# Fitting a Minibinder to a Bacterial Quinone Oxidoreductase

Let's begin with a tyrosine. It lies on a strand of our target, the FMN-dependent NADH:quinone oxidoreductase of Dechloromonas aromatica, and offers a partner both a ring to lean on and a backbone to hydrogen-bond with.

Here is the target: MKILQINASARSAGANSTRLADTVTARLLARNPNAVVELRDLASHPHPVLDEPALGALFTPADQRTAEQSARVALDDALIAQVQSVDAIVLGVPMYNFGVPVQLKTWIDAIARAGVTFHYTEKGPEGLLKGKKVYVALARGGLYRDTPADSQVPYLKSVLGFLGMTDVEFIYAEGLAMGAESASKAFAEAEAQIEELIA

And here is the 63-residue minibinder we started from: KTPWAIIKDLLQEAVDNSTGDFLADRAVFKRKAEEFVKSGELTKEQAQWALNQYYQMALLMGM

The predicted pose of the binder on its target:
Amino acid sequence: MKILQINASARSAGANSTRLADTVTARLLARNPNAVVELRDLASHPHPVLDEPALGALFTPADQRTAEQSARVALDDALIAQVQSVDAIVLGVPMYNFGVPVQLKTWIDAIARAGVTFHYTEKGPEGLLKGKKVYVALARGGLYRDTPADSQVPYLKSVLGFLGMTDVEFIYAEGLAMGAESASKAFAEAEAQIEELIA
Amino acid sequence: KTPWAIIKDLLQEAVDNSTGDFLADRAVFKRKAEEFVKSGELTKEQAQWALNQYYQMALLMGM
């Protein structure tokens, strides 16, 4: 079993979403002792944004790219290959301004490649990243689960599902800014969620 | 025209002539690209690359 952990927090240390993701990965390792983990910390190793030069590179045929365009596409290709190579993905995702962190959005933009991670058929779009289990570890200061204010879960379900990743589990640690007892309870409940999902 | 110029024209025409029915528009784009393969102006690989560019554009535009 090969596991890719993505830490989407802007902080490399002390992030609640990273702690929660570490707990998921540790449980996966405990239940799959031969598993290998690759870690991508988007705070220390961000991916470049999808900007006008990046679009230009993608829409230029490979044999007509400049060296700079080819280098940019190669960075995106490396992320795609990494995702294609794994059986499971663990995403540590904090809530920033009701959304996902920009660094996670940049990672998502880089892996969405026509003819490689999705295409269209006569019946509509088809995602090509199949056979992957995704665990999304959500850390939040307030309480948003199952409310209209949770913009993250519908977005992540839509974009992951579009790419073919339809087997997605969400783990919640909420109320983390509502006092020490609330935070302690949230992590204890999240651990129970993790033990139930990863038997 | 070069294969690259043909592909640019196909993509621009798809934008200009969009009907709002993506699956119908896709079928038209695919048929036109296949006609260029039959004429020898595009290879099969070039036509598939053009179709993938059309799909990438569709995703970027929320279609």
């Amino acid at each position: 079993m090969k596991i890719l952990q993505i830490n989407a927090s802007a902080r490399s240390a002390g992030a609640n979403s990273t702690r929660l993701a570490d707990t998921v990965t540790a449980r996966l390792l405990a239940r799959n002792p031969n598993a290998v983990v690759e870690l991508r910390d988007l705070a220390s190793h961000p991916h470049p944004v999808l900007d006008e030069p990046a679009l230009g590179a993608l829409f230029t045929p490979a044999d007509q790219r400049t060296a700079e365009q080819s280098a940019r596409v190669a960075l995106d290709d490396a992320l795609i290959a990494q995702v294609q190579s794994v059986d499971a993905i663990v995403l540590g995702v904090p809530m920033y301004n009701f959304g996902v962190p920009v660094q996670l959005k940049t990672w998502i933009d880089a892996i969405a490649r026509a003819g490689v991670t999705f295409h269209y058929t006569e019946k509509g779009p088809e995602g090509l990243l199949k056979g992957k289990k995704v665990y999304v570890a959500l850390a939040r200061g307030g309480l948003y689960r199952d409310t209209p204010a949770d913009s993250q879960v519908p977005y992540l379900k839509s974009v992951l599902g579009f790419l073919g990743m339809t087997d997605v589990e969400f783990i919640y640690a909420e109320g983390l800014a509502m006092g020490a007892e609330s935070a302690s309870k949230a992590f204890a409940e999240a651990e129970a969620q993790i033990e139930e999902l990863i038997a | 025209k070069t294969p690259w110029a043909i592909i640019k024209d196909l993509l621009q025409e798809a934008v200009d002539n969009s009907t709002g029915d993506f699956l119908a528009d896709r079928a038209v784009f695919k048929r036109k690209a296949e006609e260029f393969v039959k004429s020898g102006e595009l290879t099969k690989e070039q036509a598939q690359w053009a179709l993938n560019q059309y799909y990438q554009m569709a995703l970027l535009m929320g279609m």

Every structure and outcome here came from a prediction model and its rating of the interface, never from an assay.

Our tyrosine, target Y120, was surrounded by F22 and R26 from the binder's second helix and Y55 and A58 from its third. That third helix also gathered W49, Q53, Q56, M57 and L60 around target F59. A script chose the swaps, and each candidate was compared with its parent, the best design up to that point.

## 1. Y55E

The Y55E variant's predicted affinity for the target was maintained. In the binder's third helix, Y55 had rested against target H119 and Y120 and hydrogen-bonded to the Y120 backbone. Glutamate did the same, which suggests that the job did not require a ring. Elsewhere, binder W4 gained a hydrogen bond to target Q64, while some packing along target Y120 to E122 fell away. The starting design remained the parent.

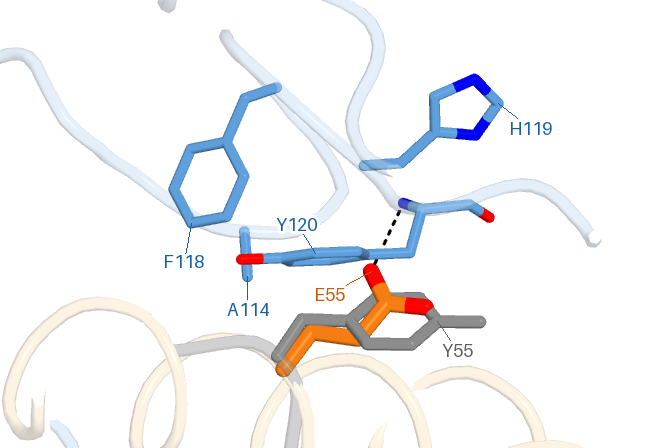
Binder swap Y55E, with the old side chain in gray, the new one in orange, and target A114, F118, H119 and Y120 in blue. The close-ups each come from a single predicted structure, whose polar contacts are dashed; only those that persist from model to model count as bonds in the text.

## 2. L23N

It would seem from the model that L23N left affinity for the target lower. The leucine, on the second helix, had lain across the target loop of E122, K123 and G124, whereas the more polar asparagine only grazed E122. Notice that binder R26 suffered too, losing its hydrogen bond to the target Y120 backbone and its packing against Y120 and T121. The leucine may therefore have steadied this whole corner, and it stayed.

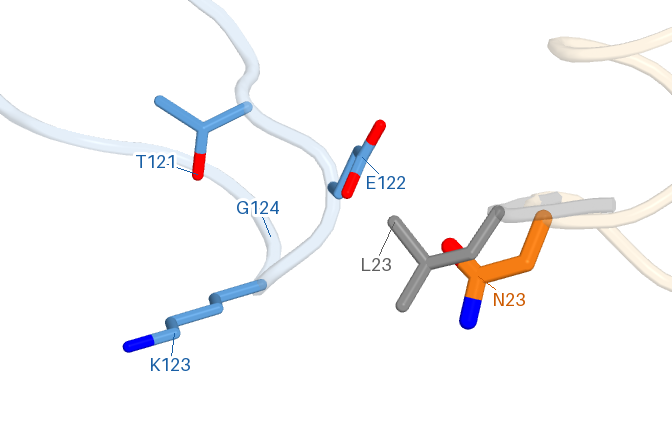
Binder swap L23N beside target T121, E122, K123 and G124.

## 3. W49T

W49T made predicted binding weaker. The broad tryptophan on the third helix had covered target F59, T60 and P61, and threonine found no lasting contact, probably because it was too small to span that surface. New contacts from binder W4 to target D63 and from binder N52 to target G115 did not make up the difference. The swap was dropped.

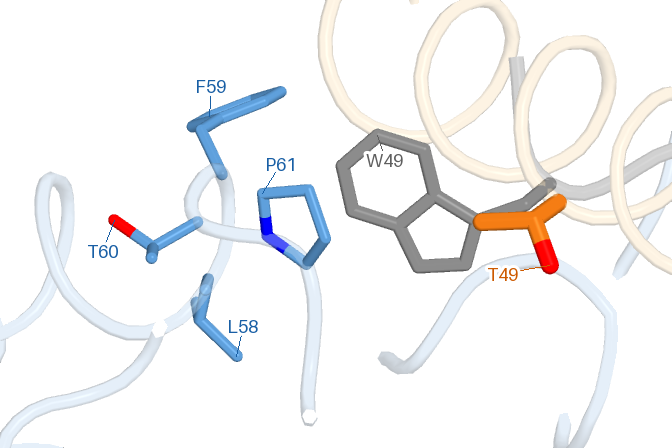
Binder swap W49T with target L58, F59, T60 and P61.

## 4. N52D

Relative to the parent, N52D made the design a poorer binder in the model. This third-helix position sat against target A114 before and after, so the contacts did not explain the decline. Aspartate has nearly the shape of asparagine but carries a negative charge, which may have been unwelcome in these surroundings. The parent kept its asparagine.

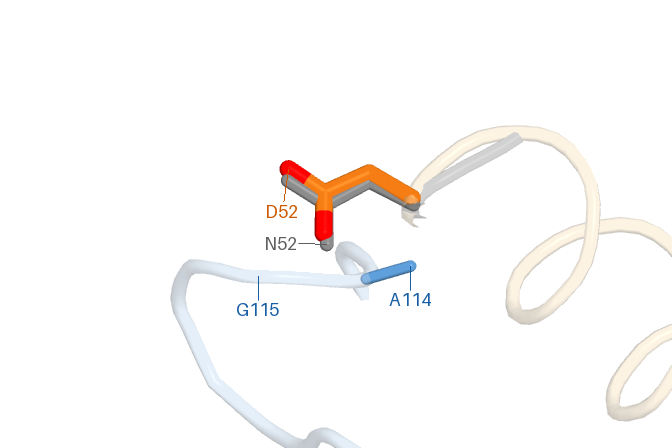
Binder swap N52D near target A114 and G115.

## 5. M63F

For the M63F variant, the computed strength of binding persisted. Methionine, in the loop at the binder's very end, had only brushed target Y120. Phenylalanine hydrogen-bonded to that tyrosine through its own backbone, something that needs no aromatic side chain, while binder L23 lost touch with target K123. This candidate was set aside.

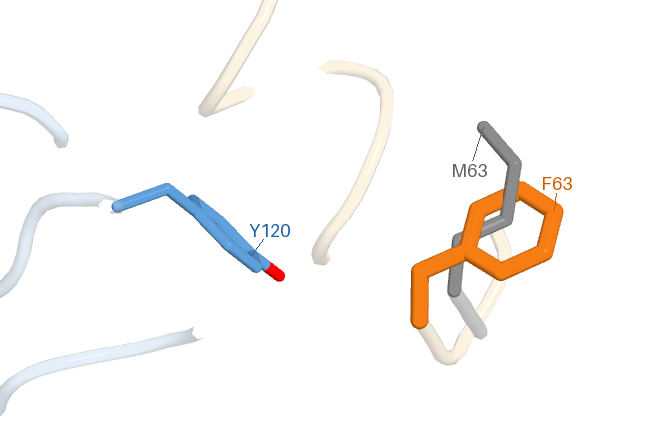
Binder swap M63F with target Y120.

## 6. Y55T

Y55T rendered the binder less potent in its predicted binding. The model could not place this candidate with confidence, so we cannot say what became of the tyrosine's contacts with target H119 and Y120. Glutamate had been tolerated here, so losing the ring seems an insufficient explanation. Threonine is short and branches close to the backbone, and perhaps it reached poorly or unsettled the helix. It was not kept.

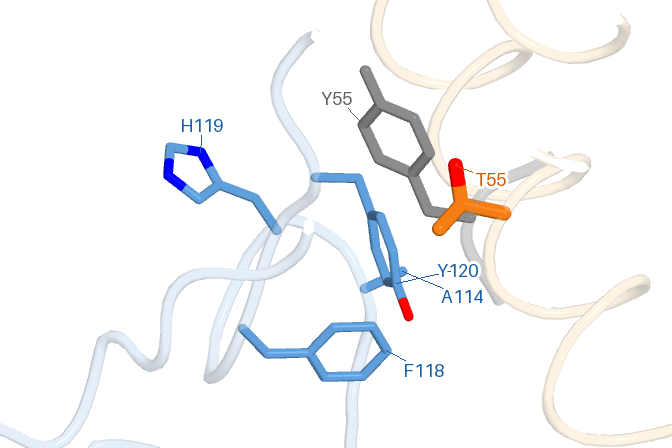
Binder swap Y55T with target A114, F118, H119 and Y120.

## 7. Q53K/Y55E

The Q53K/Y55E variant's modelled affinity for the target increased. On the third helix, K53 preserved the glutamine's packing against target F59 and added a hydrogen bond to the backbone of target L58. Lysine suits such a spot, with a greasy stem for the ring and an amine for a backbone carbonyl. E55 retained the tyrosine's contacts with target H119 and Y120.

Further off, binder K30 formed a salt bridge with target E122, as binder L23 let go of E122 and binder A58 of Y120. Since Y55E alone had been neutral, we might suspect the lysine, but it was never tried alone and may have needed its partner. Both swaps went into the new parent.

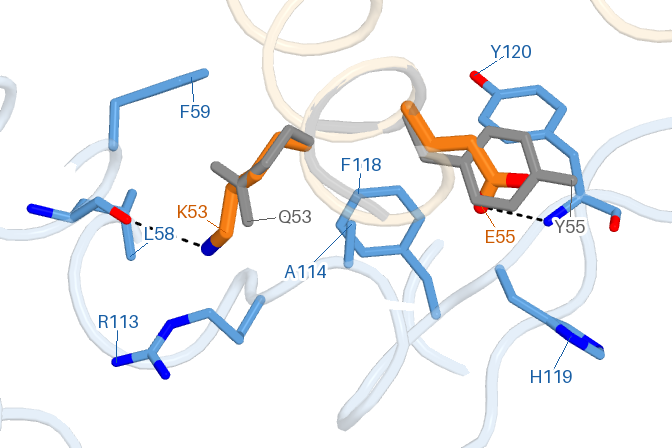
Binder swaps Q53K/Y55E among target residues including L58, F59, H119 and Y120.

## 8. M63L

M63L appeared to leave predicted affinity where it was. Like phenylalanine before it, leucine at the binder's tail replaced a glancing touch on target Y120 with a hydrogen bond from its own backbone. The salt bridge between binder K30 and target E122 disappeared. The choice among these hydrophobic end residues seemed to matter little, and the parent was unchanged.

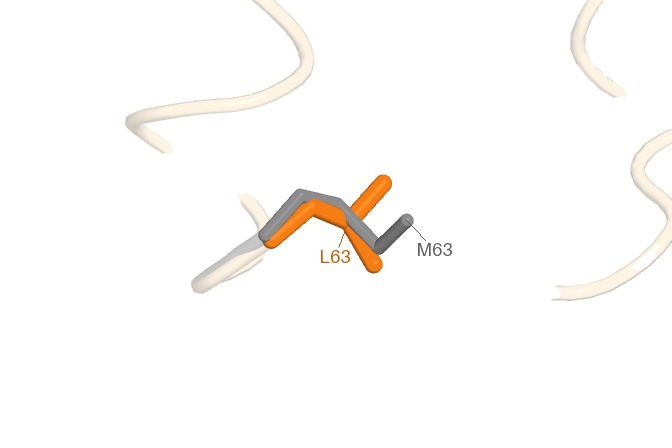
Binder swap M63L, with no target residue near enough to be drawn.

## 9. L59F

L59F made no real difference to computed binding. Binder L59, on the third helix, had nestled against target F118 and F162, and phenylalanine kept both while also reaching A112. That aromatic patch apparently accepted either hydrophobic side chain. Meanwhile, binder L23 regained target E122, binder R26 slipped off target T121, and the K30 salt bridge was lost. Leucine stayed.

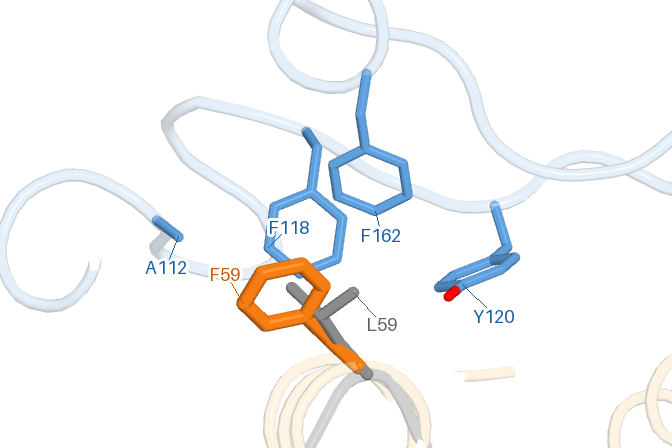
Binder swap L59F with target A112, F118, Y120 and F162.

## 10. W4I

Relative to the parent, W4I gave a binder predicted to be about equivalent. This first-helix tryptophan had leaned on target P61, and the smaller isoleucine managed that too. Binder L23 and R26 lost their contacts with target K123 and T121, respectively. Once again the K30 salt bridge vanished without a clear penalty, so it was probably not a major support. The swap was not carried forward.

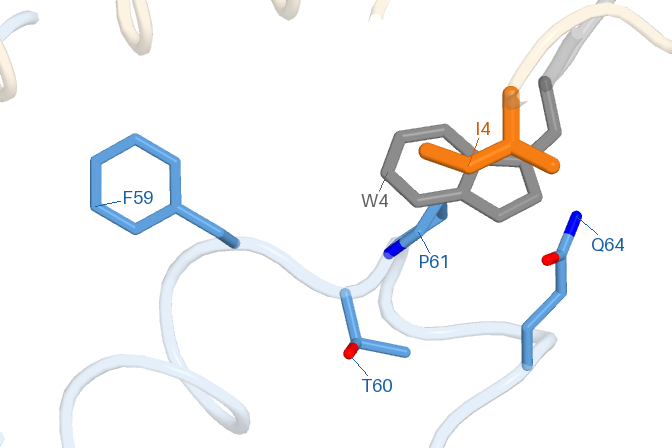
Binder swap W4I with target F59, T60, P61 and Q64.

## 11. N52D

For the N52D variant, now built on Q53K/Y55E, the expected strength of binding grew slightly. You will remember that the same swap had hurt the starting design. Either residue again sat against target A114, so the contacts offered no explanation. One possibility is that the binder's new neighbouring lysine, K53, made a negative charge easier to accommodate. This candidate became the parent.

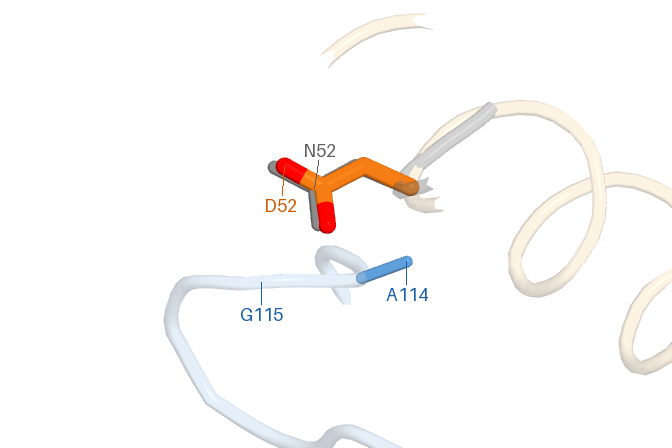
Binder swap N52D beside target A114 and G115.

## 12. E55D

E55D rendered the binder neither more nor less potent at binding, as modelled. Although shorter by one carbon, aspartate kept the glutamate's packing against target Y120 and the hydrogen bond to its backbone. Binder A58 returned to Y120, and binder L23 traded target G124 for E122. The shorter reach seemed sufficient in this setting, but the parent kept E55.

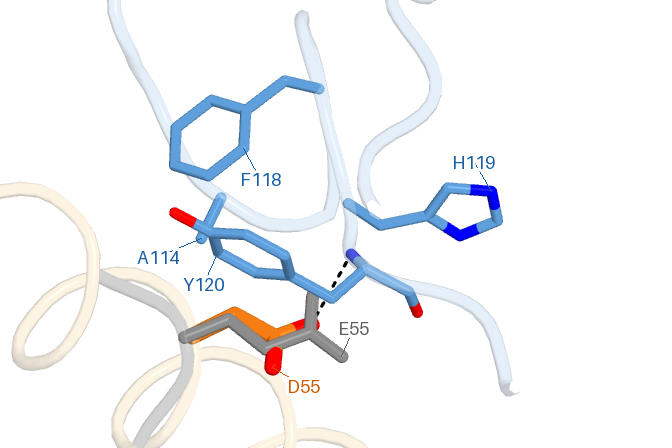
Binder swap E55D with target A114, F118, H119 and Y120.

## 13. M57I

The M57I variant's predicted affinity for the target increased. Both residues packed from the third helix onto target F59, and the only new contact lay elsewhere, between binder L23 and target Y120. Isoleucine is more compact and less flexible than methionine, so it may have given the ring a firmer seat, though the contacts alone cannot establish that. I57 joined the parent.

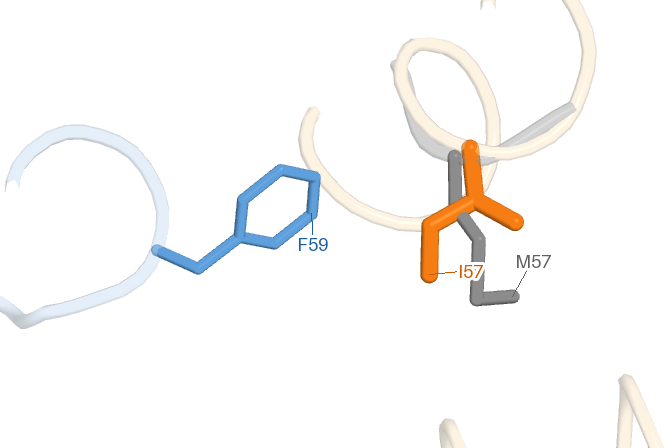
Binder swap M57I next to target F59.

## 14. E55D

With I57 in place, E55D seemed to leave computed affinity lower. Aspartate still touched target Y120 and bonded to its backbone, but gave up the glutamate's contact with H119. Binder L23 also shifted from target Y120 and G124 to E122 and K123, and binder Q56 picked up target F118.

Why did this differ from candidate 12? That earlier parent had neither E55 on H119 nor L23 on Y120, so perhaps there was now more to lose by shortening the side chain. Glutamate stayed.

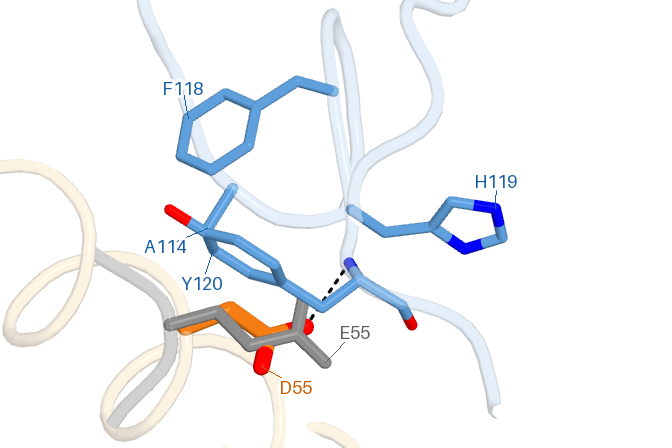
Binder swap E55D alongside target A114, F118, H119 and Y120.

## What this target wants from a binder

The best design was candidate 13, carrying N52D/Q53K/Y55E/M57I, all on the third helix. Its predicted binding was far better than that of the starting design, and its interface was modelled with confidence.

Here is its sequence: KTPWAIIKDLLQEAVDNSTGDFLADRAVFKRKAEEFVKSGELTKEQAQWALDKYEQIALLMGM

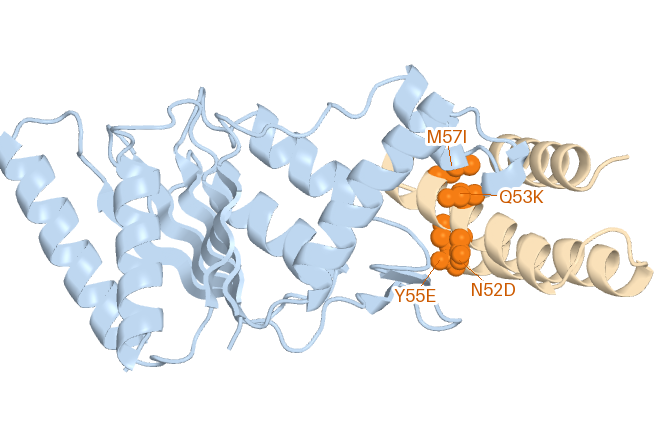
The whole final complex, with the target in pale blue, the binder in pale orange, and side chains that differ from the start as orange spheres.

So what should we take away? Around target F59, the predictions favored broad hydrophobic cover from binder W49, a compact isoleucine at 57 and, together with E55, a lysine at 53 reaching the target L58 backbone. Binder Q56 and L60 also lay against F59, with Q56 bonding to the backbone of target A112 and A114, though neither was varied.

Around target Y120, they favored leucine at binder position 23, alongside the untested F22 and R26, and a side chain at 55 long enough to touch H119 while hydrogen-bonding to the Y120 backbone. Binder positions 4, 59 and 63 tolerated the hydrophobic alternatives tried.

The predictions argued against threonine at binder position 49 or 55 and asparagine at 23. Aspartate depended on its company: at 52 it helped slightly only once Q53K/Y55E was present, and at 55 it went from harmless to harmful once I57 arrived. A swap's result belonged to its parent, so it is worth asking again when the neighbours change.